User: The target is a thioredoxin-like fold domain-containing protein from Geomicrobium.

Target sequence: MIAELSEQQFNEYERGYVLVVSPFCYTCQIAERFVYEASKVCGIEGSVYKINLQLTKHVAEKEQIMSVPTLLYKDGEHRERLVTMKSVLNVVHWMSAREEEH

Starting nanobody, numbered sequentially: DVQLQASGGGSVQAGGSLRLSCVASQNIDDFVEMGWYRQVPGSQRERVALIKGSRIKYAGSVEGRFTISRDNAKNSIYLQMNNLKPEDSAVYYCRARKIKTYWGQGTQVTVSS

This is the structural model for those sequences.
Amino acid sequence: MIAELSEQQFNEYERGYVLVVSPFCYTCQIAERFVYEASKVCGIEGSVYKINLQLTKHVAEKEQIMSVPTLLYKDGEHRERLVTMKSVLNVVHWMSAREEEH
Amino acid sequence: DVQLQASGGGSVQAGGSLRLSCVASQNIDDFVEMGWYRQVPGSQRERVALIKGSRIKYAGSVEGRFTISRDNAKNSIYLQMNNLKPEDSAVYYCRARKIKTYWGQGTQVTVSS
Repeated sequence: MIAELSEQQFNEYERGYVLVVSPFCYTCQIAERFVYEASKVCGIEGSVYKINLQLTKHVAEKEQIMSVPTLLYKDGEHRERLVTMKSVLNVVHWMSAREEEH
Repeated sequence: DVQLQASGGGSVQAGGSLRLSCVASQNIDDFVEMGWYRQVPGSQRERVALIKGSRIKYAGSVEGRFTISRDNAKNSIYLQMNNLKPEDSAVYYCRARKIKTYWGQGTQVTVSS
């Protein structure tokens, strides 16, 4: 289970992953499972959160989130995102590259 | 609120060693990552060493000379700095993070040739 951030907590969250989801989004439920399992494989469960787009509209606008689900990587002002999450392995490879690079 | 207290800085000649300590006001198991940064006047802080889970990373300029470690019983992390060079002179800061980022006050390291 991935913990949810408030808008204030998102703004304070300096480095790590945020899965952007919406209520009643089937593909978001699938993505959450992939991201959760990938975080366990990578050993970074503590660096993964989610936000509910309906409750964080200023974040969606500021971050220019165009679709859900979106997996966002933050490092200060630096941003990278993954919008196509096809499998746990797909997410593992993406997360591992961020962890090695940053 | 989290307090980080860095200490162990000082003046040494090139080739010398220093050990920095950073004591946290809470259990360091609560943090996702901890590390050491340094800053010279007029420059941005640069990451020197990082512990994130089982991962440890060093800046290329210090790899092989510096060692980061932690002692959970003492709520502390350390930076052992060997074979110090004049270019290592800086204020060294410890950093800890979960959601929020916390910084120590810094400790001065001065290496003379």

All structures and binding effects here are computed, not measured.

What does E33S/K98L do?

Reply: The predicted effect is strongly negative. In the starting baseline, binder Glu33 forms a salt bridge with target Arg15, while Lys98 only grazes target Tyr13 and Tyr49. Losing the bridge may matter, but the new design cannot be placed reliably, and neither edit is isolated.

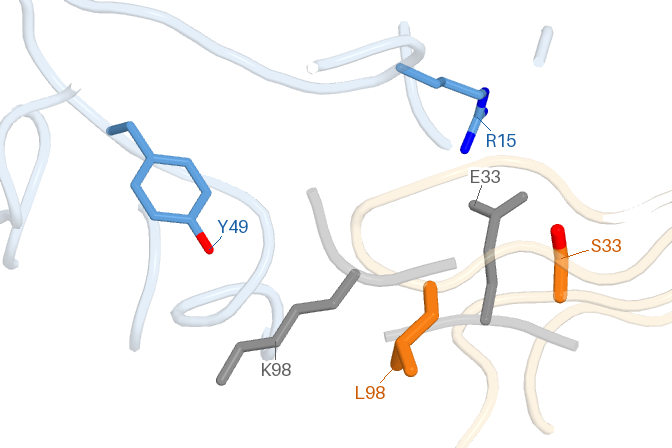
E33S/K98L near target Arg15 and Tyr49, with old side chains gray, new ones orange and target residues blue. Here and below, any dashes link polar atoms that lie close in one sampled model; the discussion ignores those that don't recur across predictions.

User: What about V32R/I99V?

Reply: This design ranks far lower. Binder Val32 rests against target Gly46, and Ile99 against target Leu5, Gln9, Glu12, Tyr13 and Tyr49. Arginine might crowd the first site and valine underfill the second, though the new pose is uncertain.

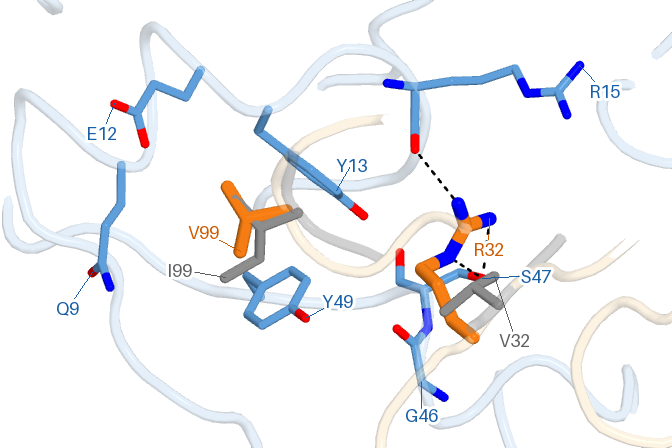
V32R/I99V with target Gln9, Glu12, Tyr13, Gly46 and Tyr49.

User: And R55L?

Reply: It ranks lower. Arg55 in the binder's CDR2 hydrogen-bonds to the backbone of target Cys42, which a leucine side chain cannot do. No dependable pose emerges.

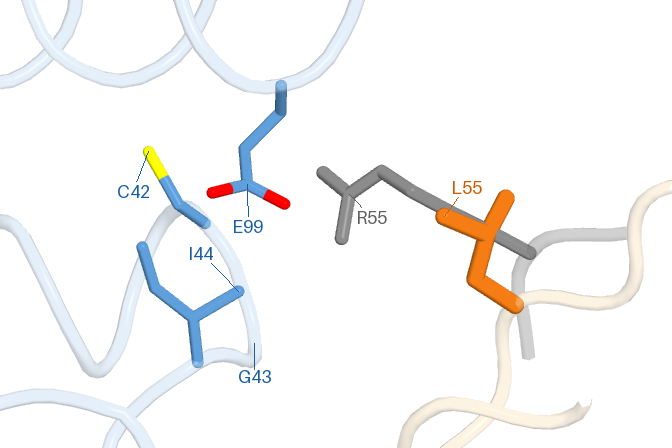
R55L beside target Cys42, Gly43 and Ile44.

User: How does K100N fare?

Reply: Its predicted effect is negative. Lys100 in CDR3 lies against target Glu12. Shorter, neutral asparagine may suit that acidic neighbor less, but its placement is unresolved.

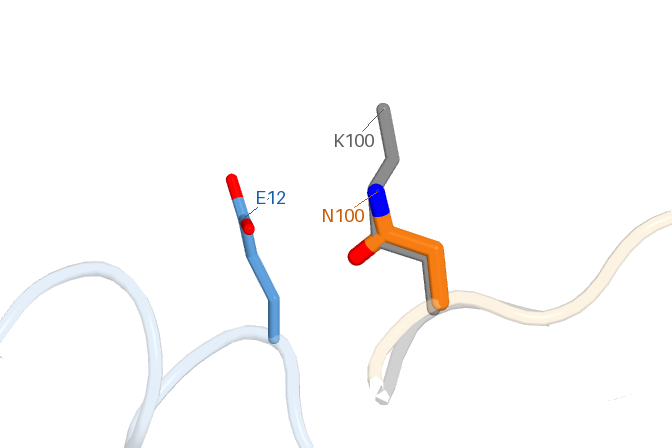
K100N beside target Glu12.

User: What happens with R55N?

Reply: The design ranks lower, again without a reliable pose. Asparagine can donate hydrogen bonds but may lack arginine's reach to the backbone of target Cys42.

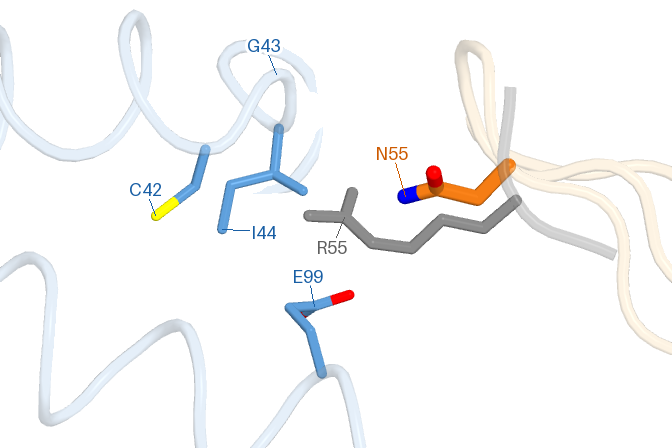
R55N near target Cys42, Gly43 and Ile44.

User: And G53H?

Reply: The predicted effect is positive, making this the new baseline. Binder Gly53 has no stable target contact, whereas histidine sits against target Ile44 and Gly46 and hydrogen-bonds to Ser47. Its polar ring plausibly fills unused space while partnering the serine.

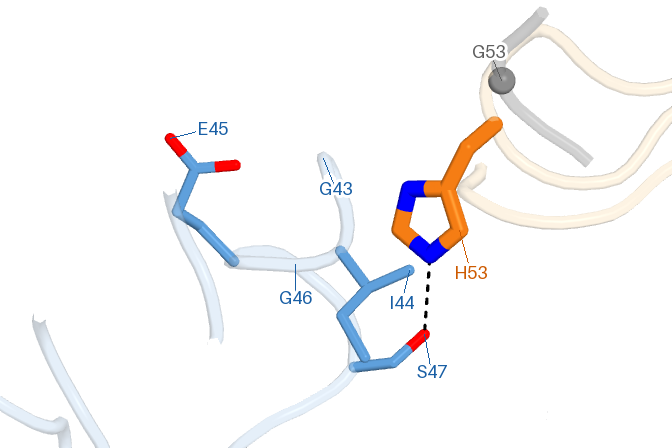
G53H with target Ile44, Gly46 and Ser47.

User: What does K98V do?

Reply: It ranks lower than the His53 baseline. Both lysine and valine only brush target Tyr13 and Tyr49, so the contacts do not explain the drop.

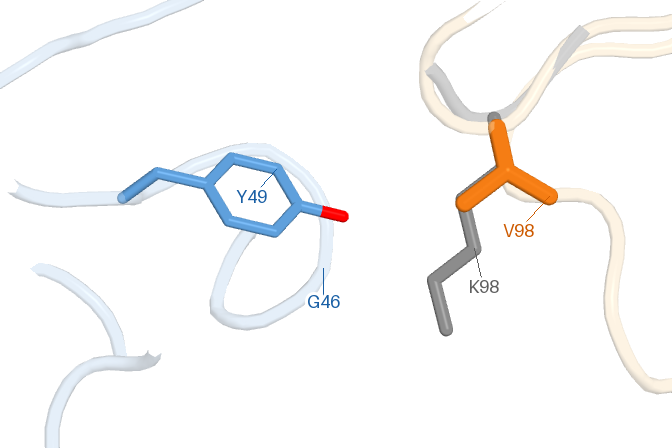
K98V near target Gly46 and Tyr49.

User: How about R55L/R97Y?

Reply: The predicted effect is strongly negative. Binder Leu55 loses the bond to target Cys42. Tyr97 keeps arginine's bond to the backbone of target Arg15 and removes a like-charge pairing, but leans on target Glu14 instead of Arg15. Neighboring CDR3 residues gain Glu14 contacts, while binder His53 loses its packing against target Ile44 and Gly46. The CDR2 losses may outweigh those gains.

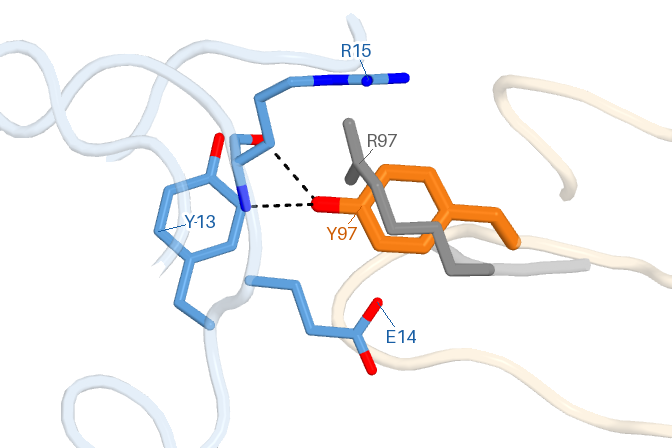
R97Y with target Tyr13, Glu14 and Arg15.

User: And D29S/H53Y?

Reply: This pair ranks lower. Binder position 29 has no lasting contact either way. Tyr53 keeps target Ile44 and Ser47, adding a bond to the latter's backbone, but loses Gly46, and binder Lys100 leaves target Glu12. The larger ring may fit less well, though D29S could contribute.

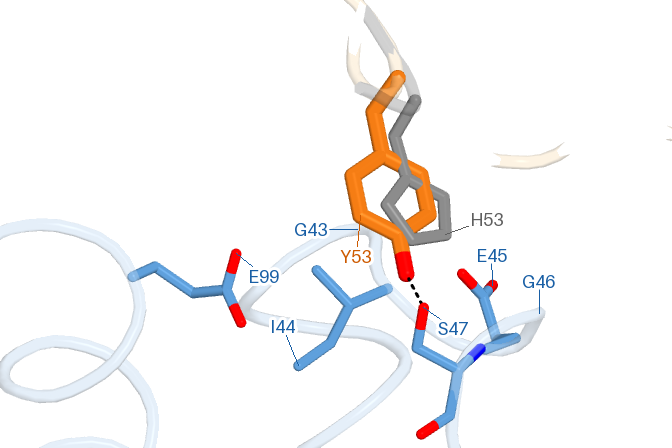
H53Y near target Ile44, Gly46 and Ser47.

User: What about H53S/I99S?

Reply: It ranks far lower and yields no trustworthy pose. Small serines replace both the ring against target Ile44 and Gly46 and the hydrophobic group against target Tyr13 and Tyr49. Either loss could be responsible.

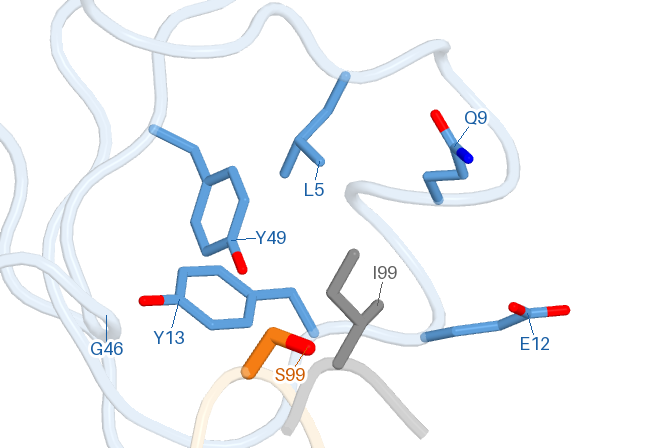
I99S with target Leu5, Gln9, Glu12, Tyr13 and Tyr49.

User: How does V32S compare?

Reply: The predicted effect is negative. Valine sits against target Gly46, while serine only skims Gly46 and Ser47. A branched nonpolar group probably covers the glycine's backbone better.

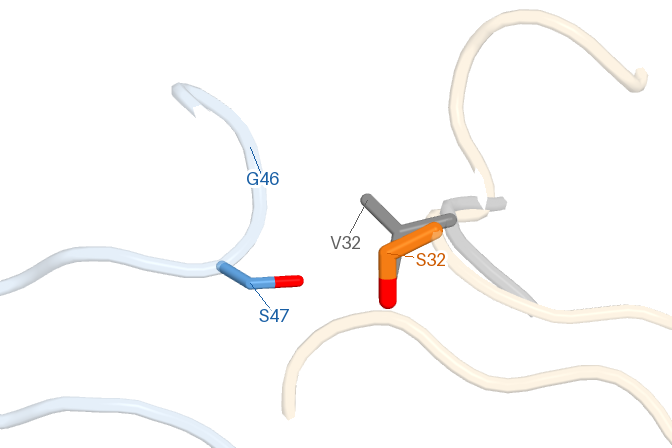
V32S beside target Gly46 and Ser47.

User: And M34V/T101S?

Reply: This design ranks far higher and becomes the baseline. Binder Ser101 keeps threonine's hydrogen bond to target Glu14 and adds one through its own backbone. Binder Arg97 now touches Glu14, and Ile99 bonds to it backbone to backbone. Binder Arg47 no longer sits near the like-charged target Arg15, although Lys57 loses bonds to the backbones of target Glu99 and His102.

CDR3 may settle more snugly around Glu14. Position 34 makes no steady target contact before or after, yet could influence loop shape, so neither edit alone gets the credit.

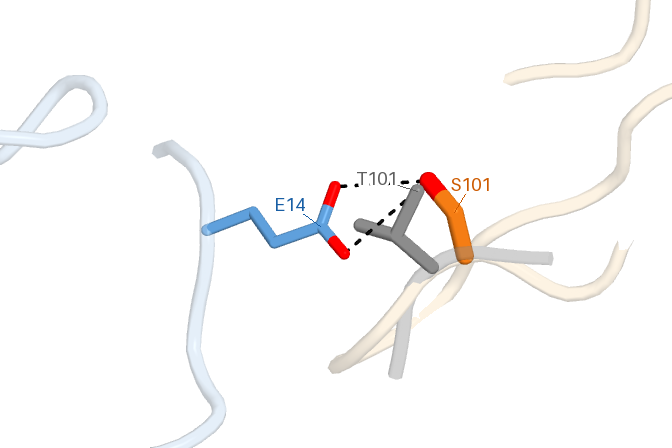
T101S beside target Glu14.

User: What does I99K do?

Reply: Its predicted effect is strongly negative. Lysine retains target Tyr13, Tyr49 and the Glu14 backbone bond, trading Glu12 for Leu5. Binder Lys100 also leaves Glu12, and Arg47 again approaches target Arg15. The likely cost is putting a charge into a largely hydrophobic patch.

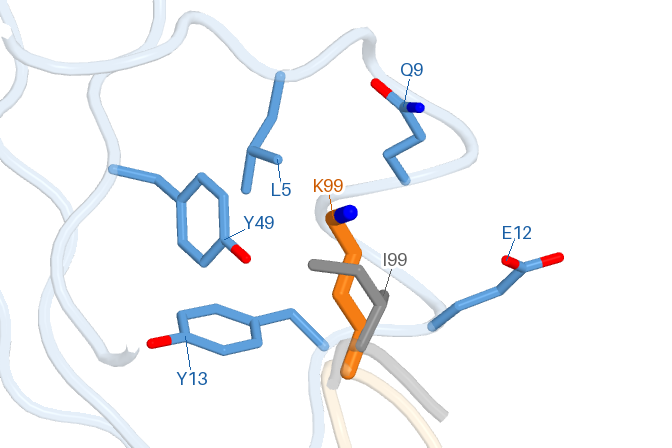
I99K with target Leu5, Glu12, Tyr13 and Tyr49.

User: How about H53I?

Reply: It ranks lower. Isoleucine still meets target Ile44 but loses Gly46 and the Ser47 hydrogen bond, suggesting that hydrophobic bulk alone is insufficient here.

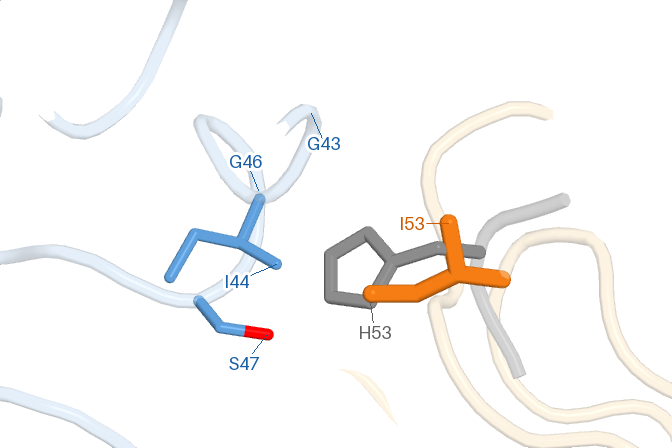
H53I near target Ile44, Gly46 and Ser47.

User: And K52Y?

Reply: The predicted effect is positive, and the edit joins the baseline. Binder Lys52 forms a salt bridge with target Glu99 but sits near positive Arg15. Tyrosine hydrogen-bonds to both and lies against target Glu99 and His102. Binder Glu33 exchanges its Arg15 salt bridge for a hydrogen bond to His102, and Lys57 regains that histidine's backbone. A neutral, polar ring seems to suit this mixed-charge site.

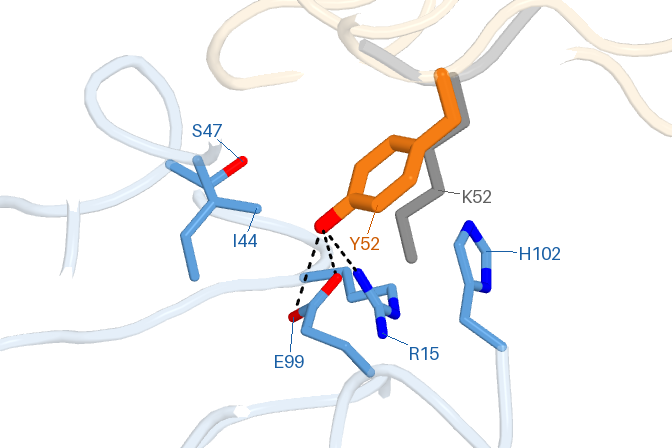
K52Y with target Arg15, Glu99 and His102.

User: What happens with S101D?

Reply: The design ranks lower. Aspartate replaces serine's hydrogen bonds to target Glu14 with a nearby negative charge. Binder Arg95 loses its salt bridge to Glu14, and Arg97 its packing there. Repulsion probably outweighs the contacts that binder Ile99 gains with target Leu5 and Gln9.

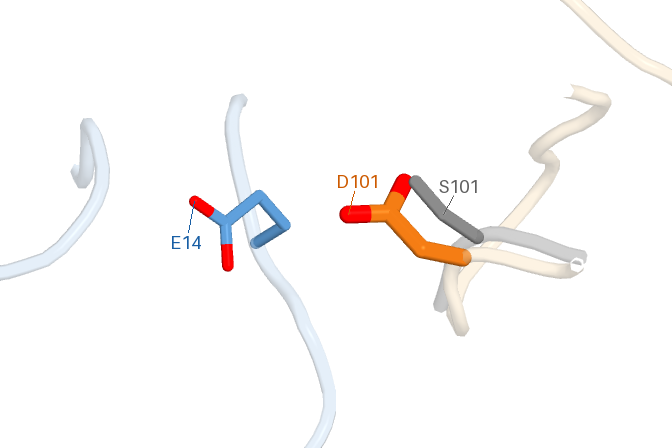
S101D beside target Glu14.

User: What about R97W/K100N?

Reply: The predicted effect is strongly negative, and the pose shifts. Binder position 97 moves from target Glu14 and Arg15 to Glu12, Tyr13 and Tyr49, while Asn100 bonds to target Gln9 instead of resting on Glu12. Binder Glu33 and Tyr37 pick up Glu14, but Tyr52 loses its packing against target Glu99 and His102. Bulky tryptophan may drive the shift, though this pair does not isolate it.

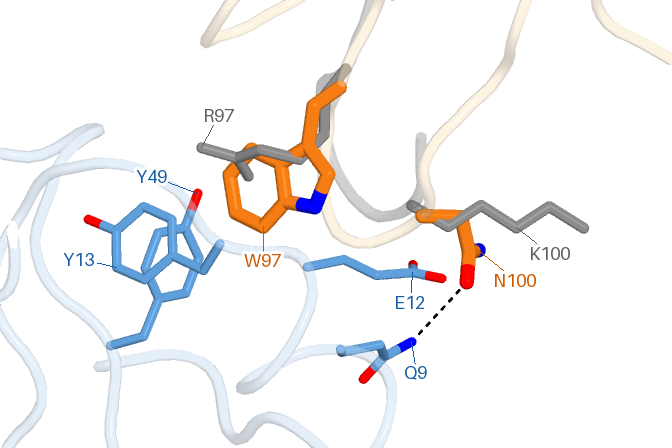
R97W/K100N, with the old binder laid onto the new pose, near target Gln9, Glu12, Tyr13 and Tyr49.

User: And Y52L?

Reply: It ranks lower. Leucine merely grazes target Arg15, giving up tyrosine's hydrogen bonds and its packing against target Glu99 and His102. Binder Glu33 also loses its His102 bond. Both the ring and the hydroxyl plausibly matter.

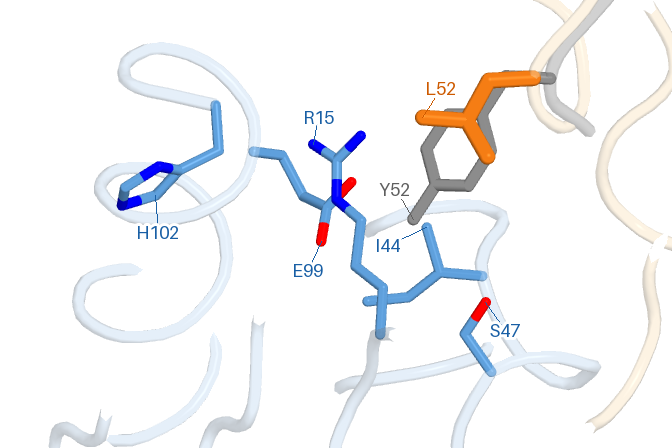
Y52L with target Arg15, Glu99 and His102.

User: Which design ranks highest overall, and what does this target want?

Reply: The design carrying M34V/K52Y/G53H/T101S ranks highest, far above the start, with a confidently predicted interface.

Its sequence: DVQLQASGGGSVQAGGSLRLSCVASQNIDDFVEVGWYRQVPGSQRERVALIYHSRIKYAGSVEGRFTISRDNAKNSIYLQMNNLKPEDSAVYYCRARKIKSYWGQGTQVTVSS

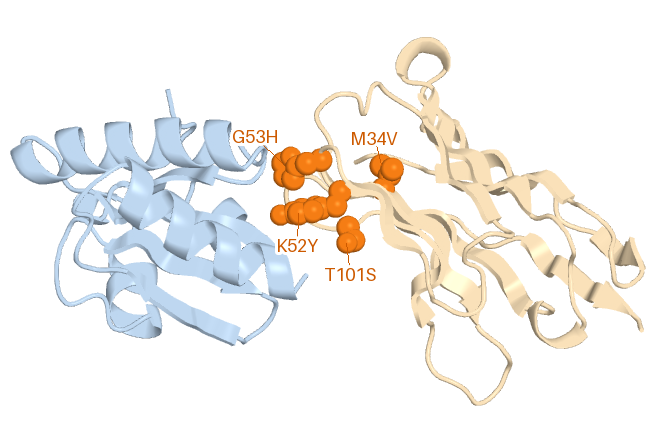
The final complex, target pale blue and binder pale orange, with the M34V/K52Y/G53H/T101S side chains as orange spheres.

The predictions favor a CDR3 gathered around target Glu14, with Arg95 for a salt bridge, Arg97 also reaching the backbone of target Arg15, and small, neutral Ser101, whose benefit appears together with Val34. They favor hydrophobic Ile99 against target Tyr13 and Tyr49, and long, positive Lys100 beside target Glu12.

In CDR2 they favor rings that also hydrogen-bond: Tyr52 among target Arg15, Glu99 and His102, and compact His53 along target Gly43 to Ser47. Binder Val32 covers target Gly46, while Glu33 and Lys57 bond to target His102.

They disfavor a positive charge at binder position 99, an acid at 101, serine at 32, and aliphatic replacements for the rings at 52 and 53. Aromatics at 97 rank far lower, though only in paired edits. Replacing Arg55 or Lys98 also lowers the rank of earlier baselines, although neither makes a steady contact in the final interface.